# Sequence changes in a nanobody against CoA pyrophosphatase

The target was a CoA pyrophosphatase from Gammaproteobacteria, possibly a single domain of the full protein. All structures and all verdicts on binding described here came from computation, with no measurement behind them.

Target sequence: MSIVRRISSLLSRDRIHQPNSTYTQAAVLIGIVRAPYGEQVIFNRRASSMNNHASEICLPGGVLECVDQNSHTNAALREAKEEIGLPKENVQVIGVLESCITSQYIEVTPIVAIVRRPAEWILQTHEVEEVVELPLSSFLEVRNYRHISKSYYGREINTVSITCNSCEIWGLTAKIMRQLQQLID

Starting nanobody: QVKLEESGGGLVQAGGSLRLSCAASERGFADFVSAWFRQAPGAEREFVAVINHDGSSTYYADSVKGRFTISRDNAKVTVYLQMNNLKREDTAVYFCAVSIWENLNPRPSQYDYWGQGTQVTVSS

Numbering runs sequentially along each chain, without an antibody scheme.

The starting design sat against three target arginines: R5 in a helix, and R34 and R116 in loops. Binder D31 (CDR1) and E102 (CDR3) formed salt bridges with R5 and R34, H53 (CDR2) hydrogen-bonded to R5, and D112 (CDR3) paired with R116. Binder V2, E26, F29, F32 and Y113 gathered around the target's P36, while W101 lay across its N90, V91, Q92, I114 and R116.

Each step was compared with the incumbent, the best design up to that point. All substitutions were in the nanobody.

## 1. G28T

G28T in CDR1 was predicted to weaken binding. Glycine had only grazed target P36, whereas threonine packed against it and hydrogen-bonded to its backbone. However, binder D31 lost its salt bridge to R34 and F32 left P36, suggesting that the new contact came at the expense of the loop's fit.

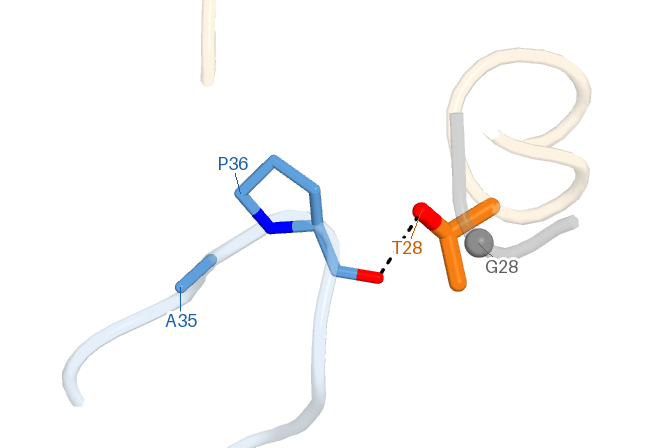
G28T beside target A35 and P36, with the old side chain gray, the new one orange and target residues blue. Here and below, any dashes link polar atoms that lie close in one sampled model; a bond that most other predictions lack is treated as absent in the text.

## 2. I100M+E102Q+N103F

I100M+E102Q+N103F in CDR3 brought a large predicted loss. The variant could not be placed reliably, so its contacts are unknown. I100 had rested on target R34 and R116, E102 had paired with R5 and R34, and N103 had brushed Q92. Removing an acid from between arginines is a plausible cause, though it was not isolated.

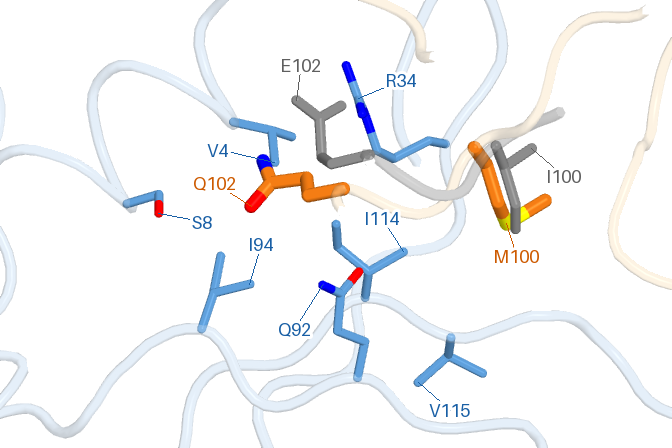
E102Q and I100M near target R34, Q92 and I114.

## 3. F32Q+H53Q+S99Y

With F32Q+H53Q+S99Y, spread over all three CDRs, predicted binding was much weaker. No convincing complex emerged. Glutamines replaced the rings that had covered target R34, A35, P36 and R5, and tyrosine added bulk where serine had just reached R116. Lost packing or crowding could have been responsible.

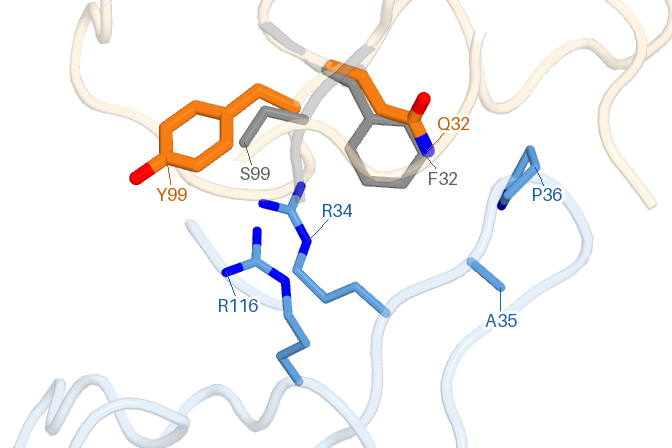
F32Q and S99Y, overlaid on the earlier design's pose, with target R34, A35, P36 and R116.

## 4. D31N+W101H

D31N+W101H was predicted to be strongly deleterious. Again the binding mode was uncertain. Asparagine lacks the charge with which D31 had engaged target R5 and R34, and histidine is smaller and more polar than the tryptophan spanning the surface around I114. Either change might have undermined the interface.

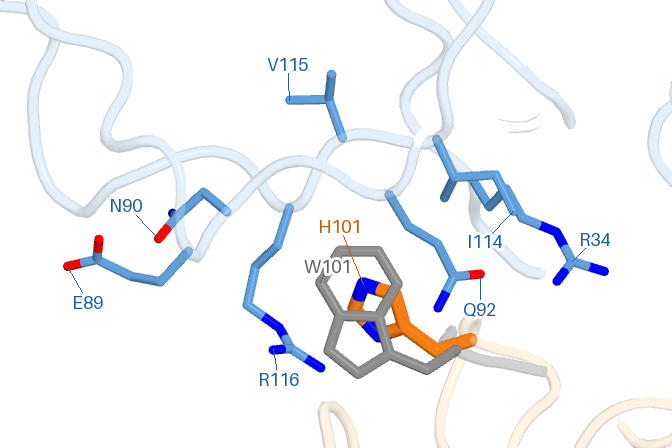
W101H, overlaid on the earlier design's pose, with target N90, Q92, I114 and R116.

## 5. H53W

H53W in CDR2 was predicted to be neutral. Tryptophan kept the packing on target R5 but gave up the hydrogen bond, perhaps compensating with its broader ring. The starting design remained the incumbent.

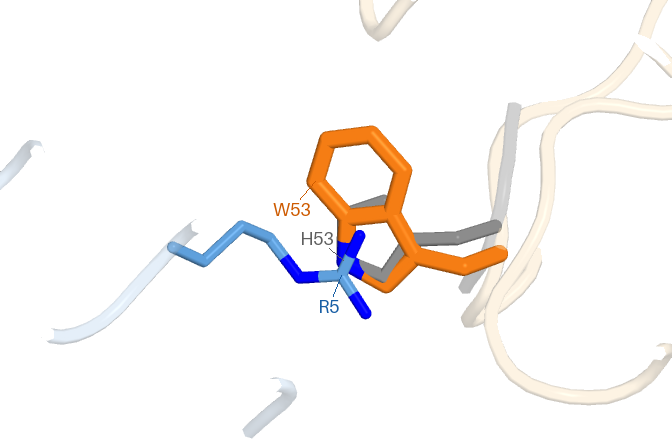
H53W against target R5.

## 6. W101F+P108V

W101F+P108V in CDR3 produced a predicted gain and became the incumbent. Phenylalanine touched the same target residues as tryptophan, and position 108 made no lasting contact before or after. Elsewhere, binder S99 gained a hydrogen bond to R116, I100 reached I114, and D31 added a backbone hydrogen bond with R34. A smaller ring may have let the loop settle closer, but replacing proline could also have reshaped it.

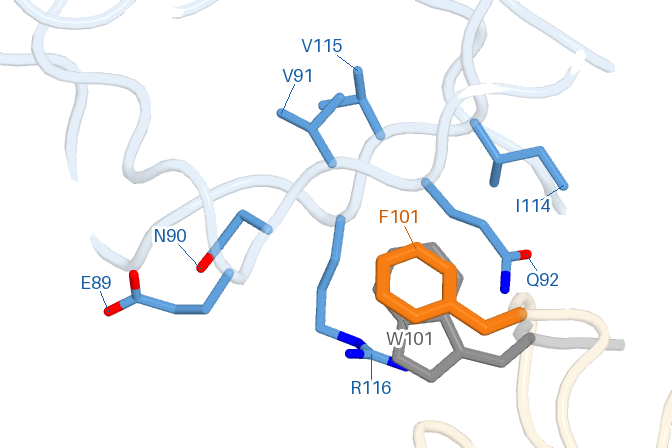
W101F among target N90, V91, Q92, I114 and R116.

## 7. H53W

H53W, now on the new incumbent, left predicted binding essentially unchanged. Again the ring packed on target R5 without a hydrogen bond. Binder E102 gained packing on R5 and a salt bridge to R13, with no evident net benefit, and the substitution was not kept.

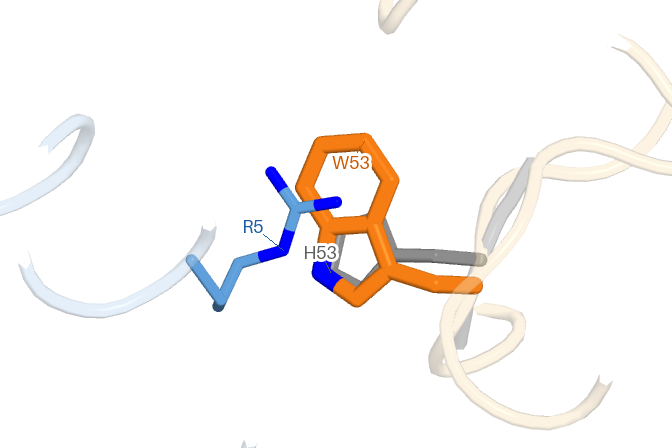
H53W beside target R5.

## 8. S99G+D112E+Y113T

S99G+D112E+Y113T, at the base of CDR3, was predicted to weaken binding sharply. Glutamate preserved the salt bridge to target R116, but glycine lost serine's hydrogen bond to it, and threonine fell short of P36. Binder D31, N103 and Q110 also lost hydrogen bonds, so the shorter side chains may have loosened the wider interface.

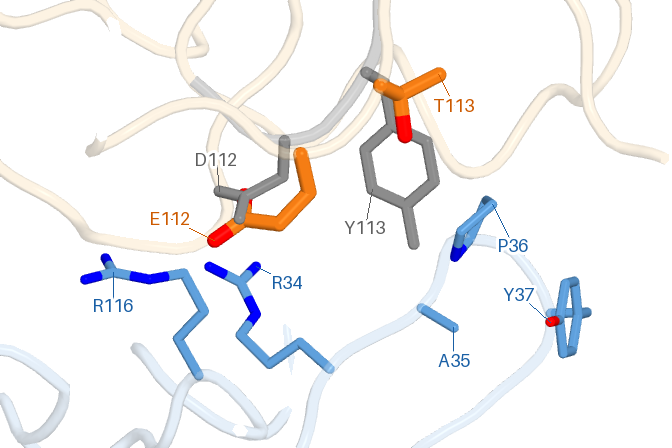
D112E and Y113T near target P36, Y37 and R116.

## 9. G28L+F29R+S99L

G28L+F29R+S99L led to a large predicted loss. No dependable pose was found. Beside target P36, leucine replaced a flexible glycine and arginine replaced a packing ring, adding positive charge near a basic surface. Leucine at 99 could not reproduce serine's hydrogen bond to R116. These liabilities could not be separated.

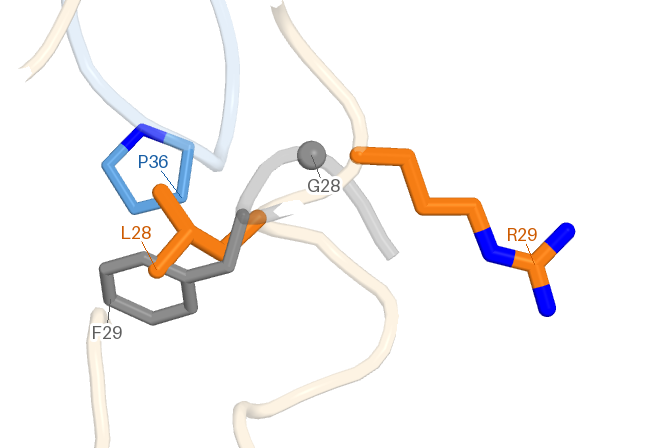
G28L and F29R, overlaid on the earlier design's pose, beside target P36.

## 10. F32Y

F32Y in CDR1 was predicted to strengthen binding and was carried forward. The ring stayed on target R34 and traded its packing on A35 and P36 for a hydrogen bond to the A35 backbone, presumably through the added hydroxyl. Binder D31 lost its R5 salt bridge and its backbone bond with R34, but D31 and E102 gained packing on R5, and E102 hydrogen-bonded to S8. The benefit may have come from this whole readjustment.

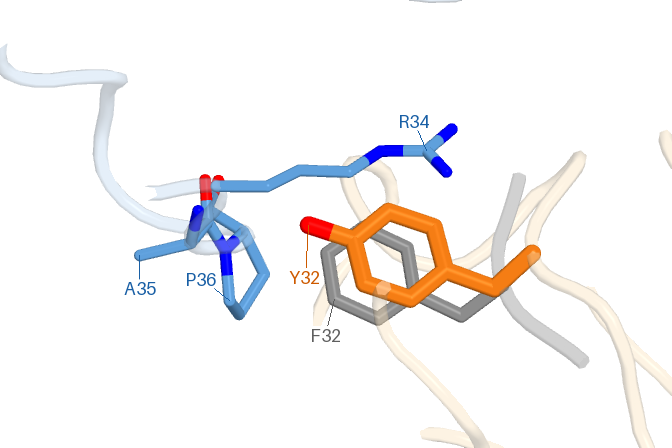
F32Y with target R34, A35 and P36.

## 11. D31Q

For D31Q in CDR1, predicted binding was far weaker. Aspartate had hydrogen-bonded to the side chain and backbone of target S2, packed on R5 and paired with R34. Glutamine scarcely reached S2, and neighboring Y32 lost its hold on R34 and A35. A new salt bridge from binder E102 to R34 did not make up for this. The site appeared to need a short, charged side chain.

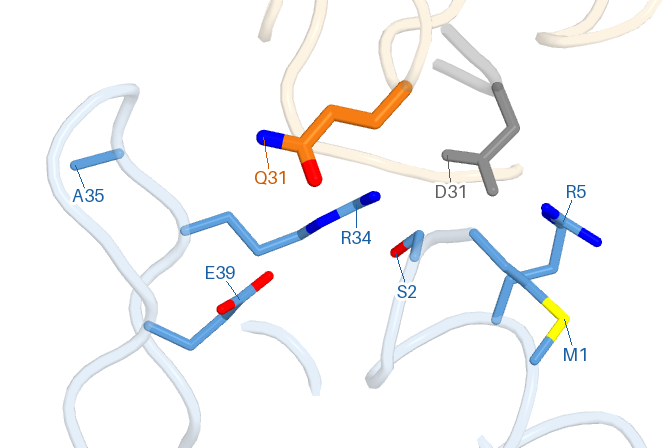
D31Q near target S2, R5 and R34.

## 12. F29W+N103D

F29W+N103D was predicted to be highly deleterious. The direct contacts explained little, since tryptophan still packed on target P36 and aspartate still hydrogen-bonded to Q92. Binder D31 and E102 lost their packing on R5, and Y32 its bond to A35, hinting at a shifted fit.

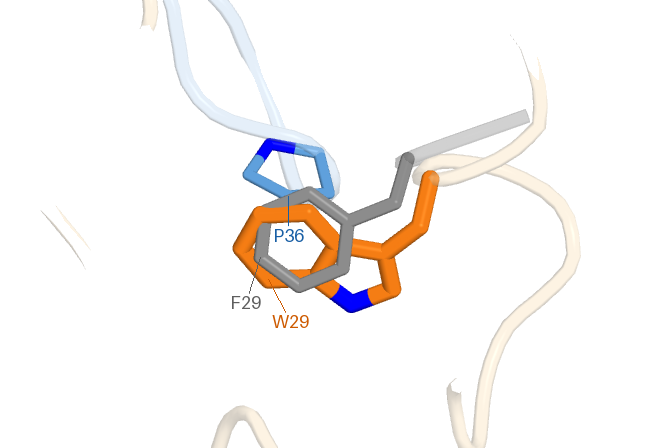
F29W against target P36.

## 13. Y32I+F101L

Y32I+F101L gave a large predicted loss. Isoleucine stayed on target R34 but lost the A35 hydrogen bond. Leucine kept I114 and R116 but no longer covered N90, V91 or Q92. Binder I100 also lost its backbone bond with R34. Branched aliphatic side chains seemed poor replacements for a flat ring at one or both positions.

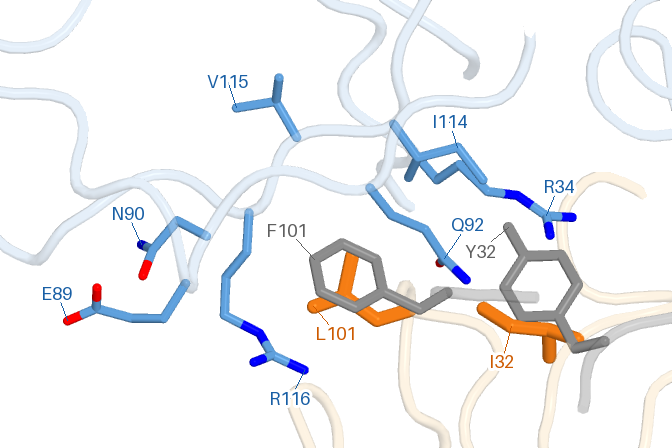
Y32I and F101L with target R34, N90, Q92, I114 and R116.

## 14. F29E+H53G

F29E+H53G was predicted to weaken binding greatly. Glutamate left target P36 for S2 and a salt bridge with R34, which put it near the like-charged target E39. Glycine all but abandoned R5. Binder D31, D54 and E102 also gained salt bridges, but extra ion pairs apparently could not offset the lost packing and hydrogen bonds and the possible repulsion.

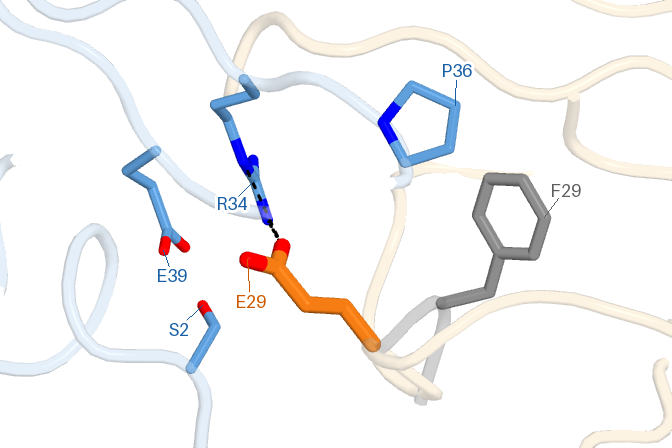
F29E among target S2, R34, P36 and E39.

## 15. N103H

N103H in CDR3 was predicted to be neutral and was not kept. Histidine preserved the hydrogen bond to target Q92 and added packing there, while binder D112 lost its packing on R116. The changes may have roughly cancelled.

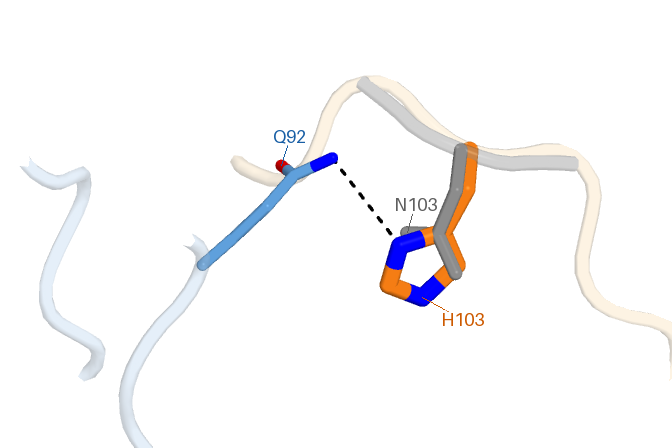
N103H beside target Q92.

## 16. F29I+H53W+R107K

F29I+H53W+R107K was predicted to be beneficial and replaced the incumbent. Isoleucine kept the contact with target P36, tryptophan packed on R5, and position 107 stayed clear of the target. In the binder's framework, Q1 gained a backbone hydrogen bond with Y37 and V2 packed on P36, although Y32 lost its A35 bond and D112 its packing on R116. A more compact residue at 29 may have let the N-terminus approach. H53W alone had been neutral, but no substitution can be credited individually.

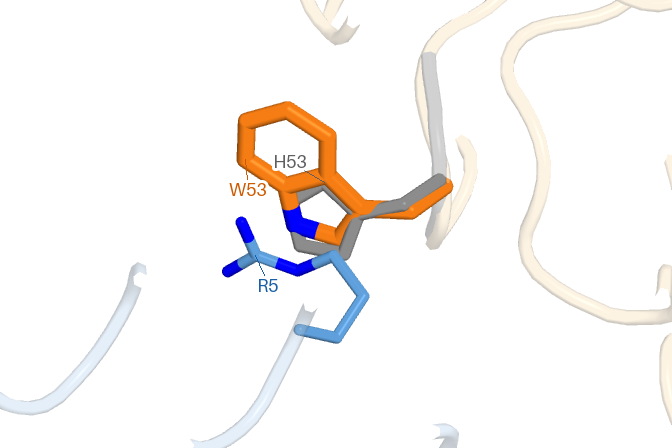
H53W next to target R5.

## The final design

The best design carried F29I+F32Y+H53W+W101F+R107K+P108V. Its interface was modelled with confidence, and its predicted binding was much stronger than the starting design's.

Final nanobody: QVKLEESGGGLVQAGGSLRLSCAASERGIADYVSAWFRQAPGAEREFVAVINWDGSSTYYADSVKGRFTISRDNAKVTVYLQMNNLKREDTAVYFCAVSIFENLNPKVSQYDYWGQGTQVTVSS

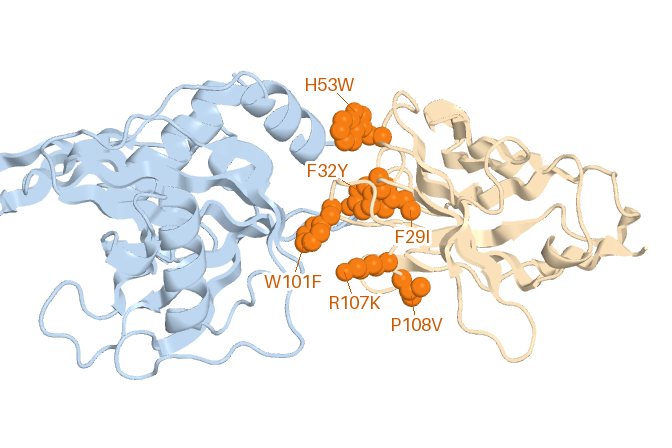
The final complex, with the target pale blue, the binder pale orange and side chains that differ from the start as orange spheres.

## What this target wants

The predictions favored acids facing the target's arginines: binder D31 at S2 and R34, E102 at R5 and D112 at R116. Of these, only D31 was tested alone. They also favored aromatic rings, with tyrosine at 32 on R34, phenylalanine at 101 across N90 to Q92 and I114, and histidine or tryptophan at 53 on R5. Hydrophobic packing completed the interface, with I100 on R34, I114 and R116, and with V2, Y113 and isoleucine or phenylalanine at 29 around P36. At 103, asparagine and histidine both served for hydrogen bonding to Q92.

The predictions argued against glutamine at 31 and threonine at 28. More tentatively, because the substitutions came in groups, they disfavored neutralizing E102, giving up the rings at 32, 53, 101 or 113, replacing S99, and putting a charge or a larger ring at 29. An added hydrogen bond or salt bridge was no guarantee of a predicted gain when the surrounding contacts suffered.